# Mutating an antibody Fv against a YbaB/EbfC family protein

The target, a YbaB/EbfC family nucleoid-associated protein from Actinomycetes: MDLTAARIDEINRELGTLEGHAESRSGLVEAVVGVCHELRSLSIDPRVYRERDVEALAGDITEAMRAACAEVDRKAFAVGRVLLPDGADSATAALAYDPLLHELEKLIGKGPNESRW

The starting Fv: VH: DVQLQESGPSLVKPSQTLSLTCSVTGDSITNGFWSWIRKFPGNRLEYMGYVSDSGNTYYNPSLKSRISITRDTSKNQYYLDLNSVTTEDTATYYCANGRLYYWGQGTLVTVSA VL: DIVLTQSPATLSVTPGNSVSLSCRASQSVNNRLHWYQQKSHESPRLLIKFASQLHSGIPSRFSGSGSGTDFTLSINSVETEDFGMYFCQQGKEEPYTFGGGTKLEIK

Co-folded model of the target and the binder:
Amino acid sequence: MDLTAARIDEINRELGTLEGHAESRSGLVEAVVGVCHELRSLSIDPRVYRERDVEALAGDITEAMRAACAEVDRKAFAVGRVLLPDGADSATAALAYDPLLHELEKLIGKGPNESRW
Amino acid sequence: DVQLQESGPSLVKPSQTLSLTCSVTGDSITNGFWSWIRKFPGNRLEYMGYVSDSGNTYYNPSLKSRISITRDTSKNQYYLDLNSVTTEDTATYYCANGRLYYWGQGTLVTVSA
Amino acid sequence: DIVLTQSPATLSVTPGNSVSLSCRASQSVNNRLHWYQQKSHESPRLLIKFASQLHSGIPSRFSGSGSGTDFTLSINSVETEDFGMYFCQQGKEEPYTFGGGTKLEIK
Repeated sequence: MDLTAARIDEINRELGTLEGHAESRSGLVEAVVGVCHELRSLSIDPRVYRERDVEALAGDITEAMRAACAEVDRKAFAVGRVLLPDGADSATAALAYDPLLHELEKLIGKGPNESRW
Repeated sequence: DVQLQESGPSLVKPSQTLSLTCSVTGDSITNGFWSWIRKFPGNRLEYMGYVSDSGNTYYNPSLKSRISITRDTSKNQYYLDLNSVTTEDTATYYCANGRLYYWGQGTLVTVSA
Repeated sequence: DIVLTQSPATLSVTPGNSVSLSCRASQSVNNRLHWYQQKSHESPRLLIKFASQLHSGIPSRFSGSGSGTDFTLSINSVETEDFGMYFCQQGKEEPYTFGGGTKLEIK
């Protein structure tokens, strides 16, 4: 068995179990998301029925989802760190996984004056 | 941090109205929901009701028309009125935010002749 | 109204040991079950929200589990500061209700 393949499978399984949880500032909405930012659950307080403010509810949902995504991203980075070079941090890992920034780095490094010789 | 403080009389006679004030600091009472809870002798807690950020109210049906919760946003205070009290309304009364994350210290109100 | 039944009513424990407190709901409350601690002469303090989420500033020896109707608060290695009353509260439907409490006392 390929140790690299078995290790990657184990990491993928662990990532699949991660969840981010967050609630809106109002406390009316709690969201749970997975590592792909998919919404796994949404809990809404019954007080919303009495207020009848759909724009406030939409804002609460958006806020809770953003915060839950941020939490799961932090957890996923901790799990995925075993695949990163020693000394890597979240800023370095973000650059490694952002293809737009990666392409911009290629363009900057290949400019006409990049070679001083 | 949010802080809540109850104030009002500690003794009320039967058939009178129990009136309490909750003073809030560290947040505006126009943000979120603001609740009253009471704890009876014997450690039973009862959720009484709330006033919302839009000024709407909810009251526990067990209290029916006896309860009124109001607010004064200029003073950052909200209030509990409980009409026609009996000795069974003797309890420690707490104000709390609608998430019940922050509670006041509580005030004991005794209803006796 | 949703009735929350806590057991045991009183739990005596030697500091350093672990304990579990039970809360059972008369119908499903999904994950909207919260745990509070109340020490003598203090107001209730939120410990666990949404069945299992540790509230900010609460020691990690506290944990919650369960969903639906059966919930557990666990305290790993009880400390002397942990003695007092513990209440569960459901936020699934109005009127919100509380359990009757469990008194945690020194053995």

The site spans strand residues (His21, Glu23, Glu30, Ser43, Ile44), loop residues (Arg25 to Leu28, Asp45) and a helical stretch (Pro46, Arg47, Arg50, Glu51). Target residues have no prefix, while H: and L: mark the antibody's heavy and light chains, each numbered sequentially.

All structures here are computed, so read every effect on binding as a prediction. Each variant is built on and compared with the current lead, initially the starting Fv.

## 1. What do L:Arg32 to Asn and L:Tyr96 to Val do?

L:Arg32 in CDR-L1 salt-bridges Asp45 and hydrogen-bonds to Ser43. L:Tyr96 in CDR-L3 hydrogen-bonds to Asp45 and rests on Pro46. The pair is predicted to diminish binding, and no reliable pose emerges. Shortening both side chains probably leaves Asp45 without a partner.

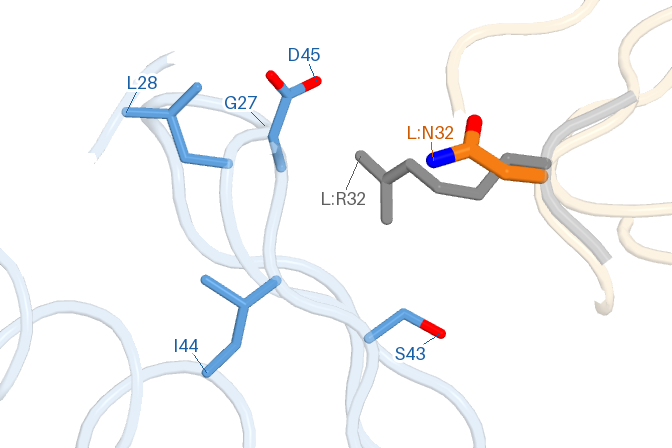
L:Arg32 to Asn near target Ser43 and Asp45, with the old side chain gray, the new one orange and target residues blue. These views use one predicted model apiece and draw its polar contacts as dashes; the text goes by what most predictions agree on, which may be fewer bonds.

## 2. How do H:Phe33 to Ile, H:Tyr50 to Lys and H:Arg99 to Lys fare?

H:Phe33 (CDR-H1) touches Leu28, Arg47 and Glu51, and H:Tyr50 (CDR-H2) meets Arg47 and Arg50. H:Arg99 (CDR-H3) salt-bridges Glu23 and lines the Arg25 loop. A large predicted loss follows, with placement uncertain. Two rings leave Arg47, and the lysine at H:50 may repel it.

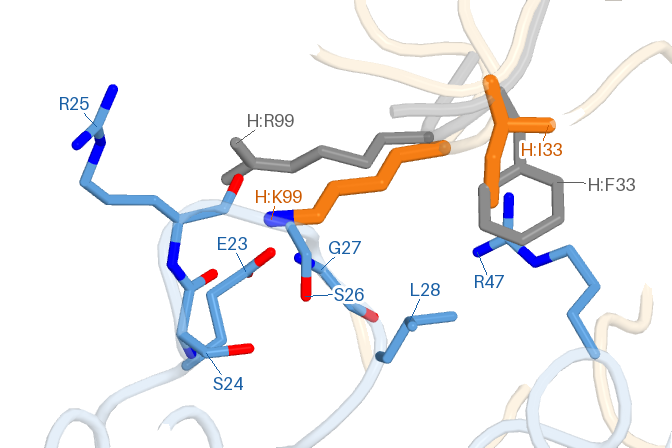
H:Arg99 to Lys and H:Phe33 to Ile, overlaid on the lead's pose near Glu23, Leu28 and Arg47.

## 3. What comes of H:Gly98 to Ala with L:Arg32 to Pro?

The H:Gly98 backbone hydrogen-bonds to Arg47, while L:Arg32 holds Ser43 and Asp45. Predicted binding is essentially unchanged, so the lead stays. Alanine keeps the backbone bond, but proline makes no lasting contact. The pose shifts: H:Arg99 releases Glu23, while H:Asp53 pairs with Arg52 and H:Asn56 with Glu51, perhaps compensating.

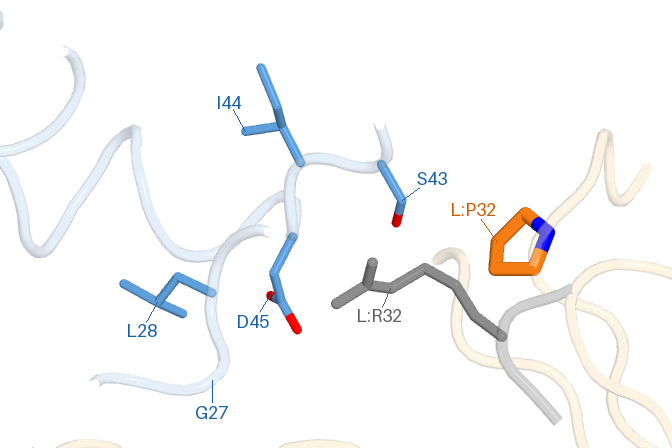
L:Arg32 to Pro beside Ser43, Ile44 and Asp45.

## 4. What about H:Gly98 to Glu, H:Arg99 to Leu and L:Arg32 to His?

The original residues engage Arg47, Glu23 and Asp45, respectively. Together the mutations are predicted to diminish binding sharply, leaving no dependable pose. Removing two positive charges and adding a negative one may suit these target acids poorly.

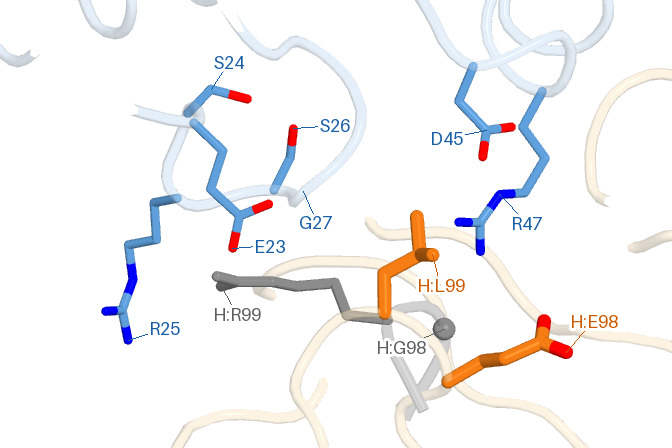
H:Arg99 to Leu and H:Gly98 to Glu near Glu23, Asp45 and Arg47.

## 5. Where do H:Ser52 to Gly, H:Thr57 to Asn and L:Gln53 to His lead?

H:Ser52 hydrogen-bonds to Glu51, H:Thr57 grazes Arg50, and L:Gln53 in CDR-L2 lies against His21. The result is a predicted loss without a trustworthy pose. Glycine has no hydroxyl to offer Glu51, which is one plausible cause.

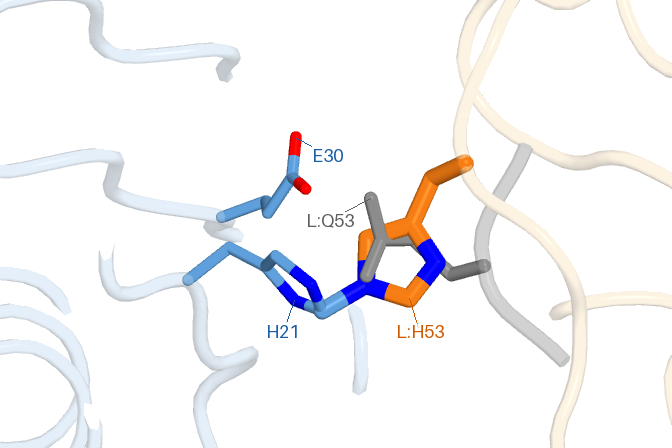
L:Gln53 to His near His21 and Glu30.

## 6. How does L:Arg32 to Pro combine with L:Gly91 to Lys?

L:Arg32 pairs with Asp45, and L:Gly91 brushes Asp45 and Pro46. This variant brings a large predicted loss and no settled pose. Because the proline is tolerated in variant 3, suspicion falls on the lysine, which may not fit where glycine sits.

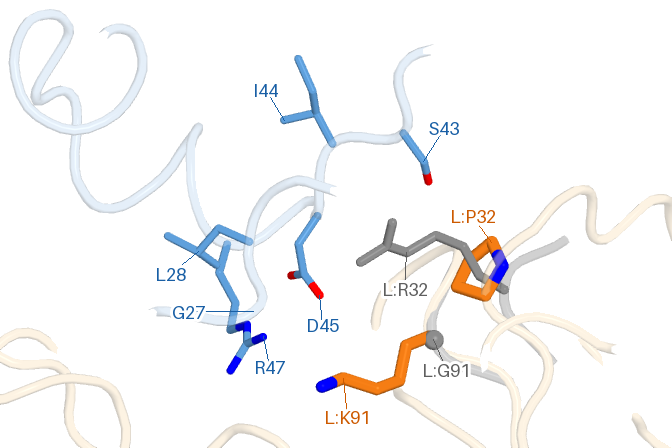
L:Arg32 to Pro and L:Gly91 to Lys, overlaid on the lead's pose near Asp45 and Arg47.

## 7. What follows from H:Arg99 to Ser and L:Tyr96 to Arg?

H:Arg99 spans Glu23 and the Arg25 loop, and L:Tyr96 contacts Asp45 and Pro46. The pair is predicted to boost binding and becomes the current lead.

Serine makes only light contact, while L:Arg96 salt-bridges Asp45 and packs against Arg47 despite their like charges. H:Tyr101 moves its hydrogen bond from Glu23 to Glu30, and L:Arg32 trades Ser43 for the Ile44 backbone. The new charge pair may outweigh the lost one, though neither mutation is tested alone.

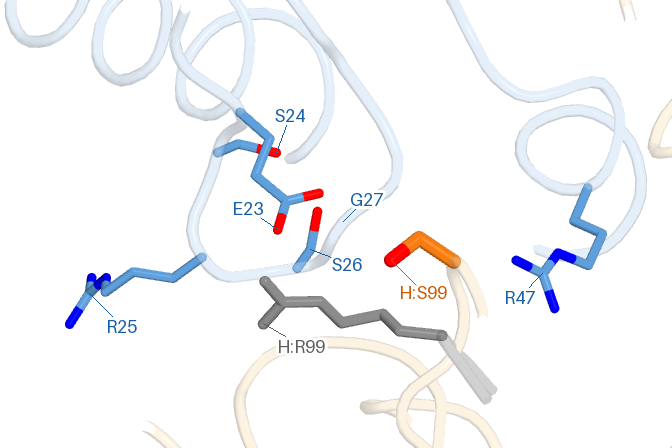
H:Arg99 to Ser beside Glu23, Gly27 and Arg47.

## 8. What happens with H:Gly32 to Ala, H:Phe33 to Tyr and H:Asp53 to Thr?

H:Gly32 skims Arg25 and Ser26, H:Phe33 covers Leu28, Arg47 and Glu51, and H:Asp53 sits near the like-charged Glu51. A predicted gain makes this the current lead.

Alanine packs against Ser26, and tyrosine bonds to it backbone to backbone while still covering Leu28 and Arg47. A salt bridge from L:Glu94 to Arg47 disappears. Closer loop contact and relief of the repulsion at Glu51 may both contribute.

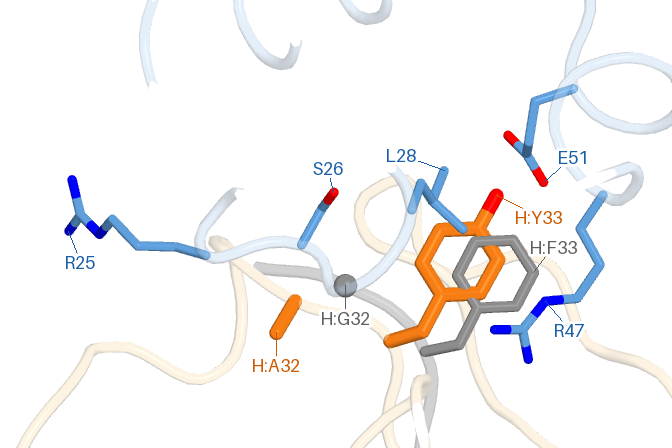
H:Phe33 to Tyr and H:Gly32 to Ala near Ser26, Leu28 and Arg47.

## 9. What do H:Ala32 to Gly, H:Thr53 to Glu and L:Arg32 to Asp bring?

H:Ala32 presses on Ser26 and H:Thr53 grazes it, while L:Arg32 contacts the Ile44 backbone and Pro46. The set is predicted to diminish binding greatly, and its pose is unresolved. The new acids would likely face target acids, Glu51 and Asp45.

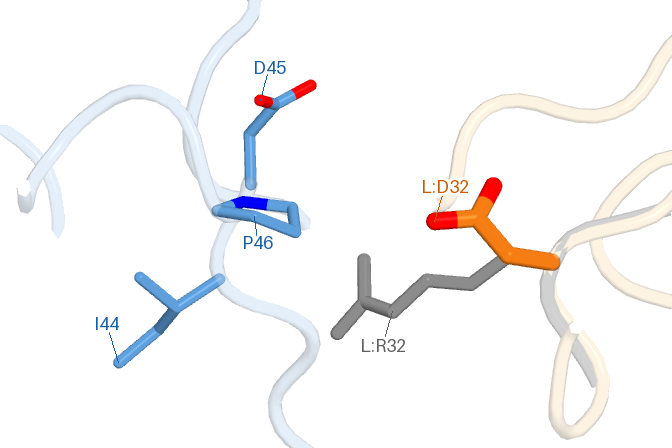
L:Arg32 to Asp, overlaid on the lead's pose beside Ile44, Asp45 and Pro46.

## 10. How do H:Tyr33 to Leu, H:Tyr50 to Arg and H:Tyr101 to Gly play out?

H:Tyr33 meets Ser26, Leu28 and Arg47; H:Tyr50 meets Arg47 and Arg50; H:Tyr101 meets Glu23 and Glu30. The predicted loss is large, with no credible pose. Stripping three rings probably removes much packing, and the new arginine would confront two target arginines.

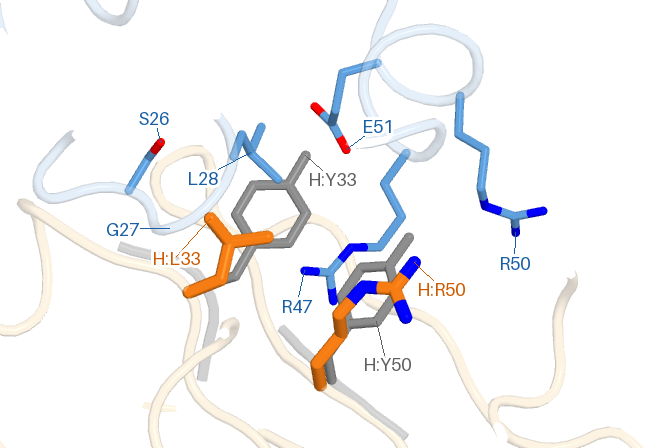
H:Tyr33 to Leu and H:Tyr50 to Arg, overlaid on the lead's pose near Leu28, Arg47 and Arg50.

## 11. What results from H:Ala32 to His, H:Tyr33 to Phe and H:Tyr58 to Asn?

H:Ala32 touches Ser26, H:Tyr33 reaches Ser26, Leu28 and Arg47, and H:Tyr58 leans on Arg50. These mutations are predicted to boost binding, giving a new current lead.

Histidine packs against Arg25 and hydrogen-bonds to its backbone. Phenylalanine adds contact with Glu51, while asparagine hardly reaches Arg50. Arg47 gains a hydrogen bond from framework H:Tyr47 and regains L:Glu94. A fuller grip on the loop and Arg47 may explain the gain.

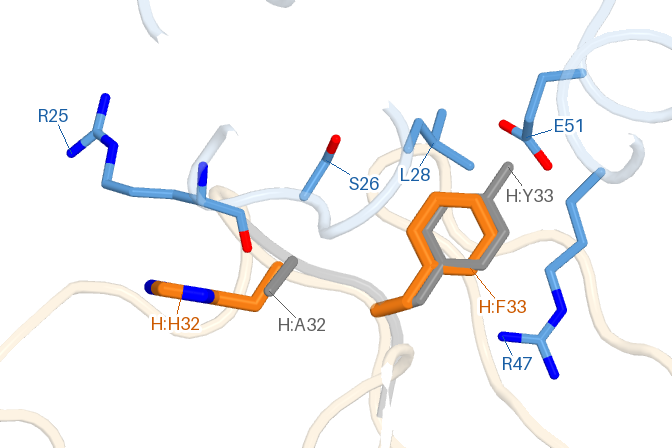
H:Tyr33 to Phe and H:Ala32 to His near Arg25, Ser26, Leu28 and Arg47.

## 12. What is the effect of H:Phe33 to Leu and H:Tyr50 to Asp?

Both rings lie against Arg47, and H:Phe33 also touches Ser26, Leu28 and Glu51. The outcome is a predicted loss. Aspartate salt-bridges Arg47 and Arg50, but leucine gives up Leu28 and Glu51, and L:Glu94 releases Arg47. Charge pairing apparently cannot make up for the lost packing.

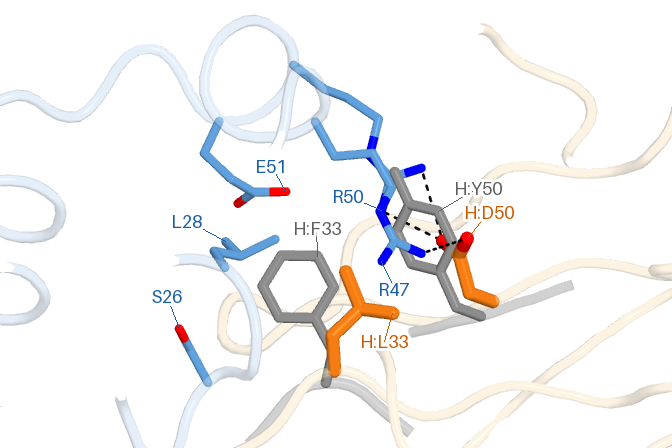
H:Phe33 to Leu and H:Tyr50 to Asp near Leu28, Arg47 and Arg50.

## 13. How does CDR-H2 respond to H:Tyr50 to Ile, H:Ser54 to Asp and H:Asn56 to Leu?

H:Tyr50 flanks Arg47, H:Ser54 hydrogen-bonds to Glu51, and H:Asn56 brushes Arg50 and Glu51. The trio is predicted to diminish binding steeply and yields no firm pose. Aspartate probably turns a hydrogen bond into repulsion, just as Arg47 loses a neighboring ring.

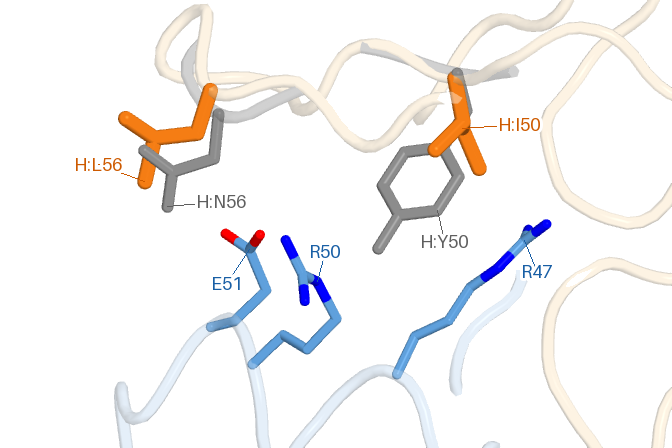
H:Asn56 to Leu and H:Tyr50 to Ile, overlaid on the lead's pose near Arg47, Arg50 and Glu51.

## 14. What do H:Asn31 to Ser and H:Thr57 to Gln change?

H:Asn31 packs against Arg25 and bonds to Ser26 through the backbone, whereas H:Thr57 has no stable target contact. The pair produces a large predicted loss. Serine keeps the backbone bond but not the packing, H:Phe33 slips off Ser26, and glutamine stays unengaged. A looser hold on the loop may contribute, but the contacts hardly explain so big an effect.

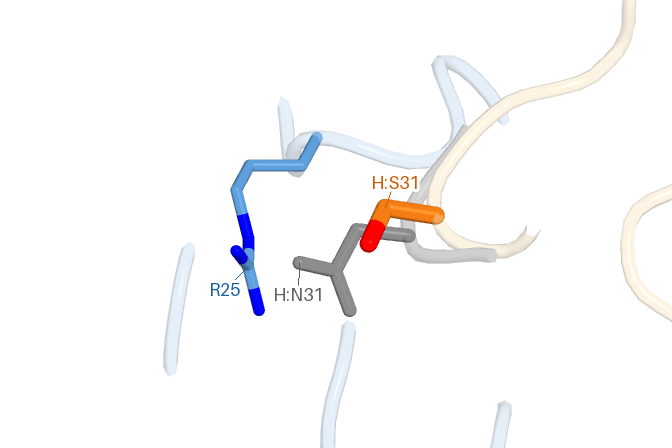
H:Asn31 to Ser beside Arg25.

## 15. How do H:Tyr50 to His, H:Ser99 to Ala and L:Arg32 to Lys perform?

H:Tyr50 contacts Arg47, H:Ser99 now hydrogen-bonds to Glu23, and L:Arg32 meets Ile44 and Pro46. A heavy predicted loss results, with the pose in doubt. Although conservative, the mutations may weaken three parts of the interface at once.

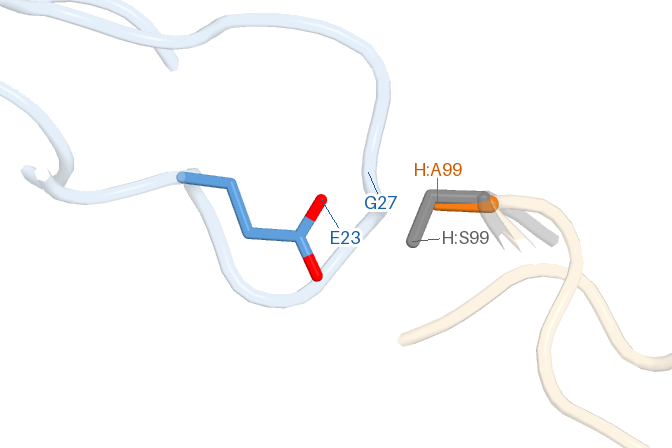
H:Ser99 to Ala, overlaid on the lead's pose near Glu23 and Gly27.

## 16. What happens with H:Phe33 to Trp and L:Lys49 to Trp?

H:Phe33 sits among Ser26, Leu28, Arg47 and Glu51, and framework L:Lys49 salt-bridges Glu30. The two are predicted to diminish binding severely, with no convincing pose. Tryptophan cannot replace the salt bridge and may be too bulky at either position.

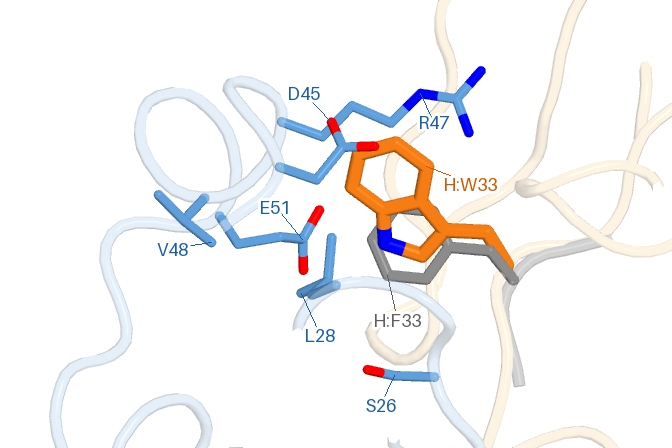
H:Phe33 to Trp, overlaid on the lead's pose near Ser26, Leu28, Arg47 and Glu51.

## The resulting design

Variant 11 is the overall best: VH: DVQLQESGPSLVKPSQTLSLTCSVTGDSITNHFWSWIRKFPGNRLEYMGYVSTSGNTNYNPSLKSRISITRDTSKNQYYLDLNSVTTEDTATYYCANGSLYYWGQGTLVTVSA VL: DIVLTQSPATLSVTPGNSVSLSCRASQSVNNRLHWYQQKSHESPRLLIKFASQLHSGIPSRFSGSGSGTDFTLSINSVETEDFGMYFCQQGKEEPRTFGGGTKLEIK

It carries H:Gly32 to His, H:Asp53 to Thr, H:Tyr58 to Asn, H:Arg99 to Ser and L:Tyr96 to Arg. Its predicted gain over the start is large, and its modeled interface is moderately confident.

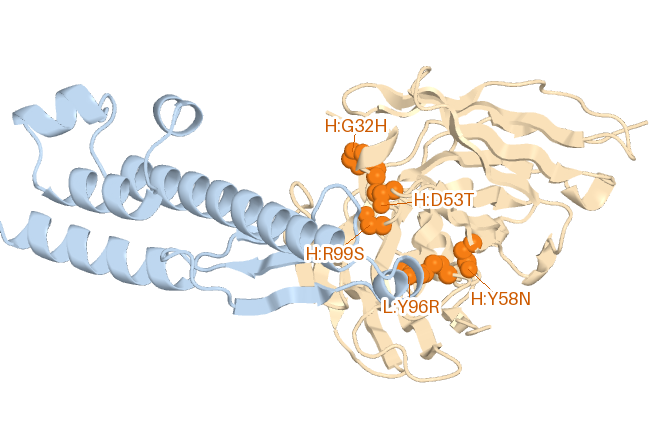
The final complex, with the target pale blue, the binder pale orange and side chains that differ from the start as orange spheres.

## What this target wants from a binder

Every variant combines mutations, so preferences at single positions are inferences.

Around Arg47, the predictions favor aromatic packing, with Phe or Tyr at H:33 and Tyr at H:50, supported by H:Tyr47, L:Glu94 and the H:98 backbone. At Arg25 and Ser26, they favor close packing and backbone hydrogen bonds from H:Asn31 and H:His32, with H:Asp27 pairing with Arg25.

For the target's acids, they favor positive or hydroxyl-bearing partners: L:Arg96 for Asp45, L:Lys49 and H:Tyr101 for Glu30, H:Ser99 for Glu23, and H:Ser52 and H:Ser54 for Glu51. Arginine remains the safest choice at L:32, beside Ile44 and Pro46, although proline is tolerated once.

The predictions argue against acids near Glu51 or Asp45, positive charge at H:50, aliphatic replacements for the rings flanking Arg47, and added bulk at H:33 or L:91.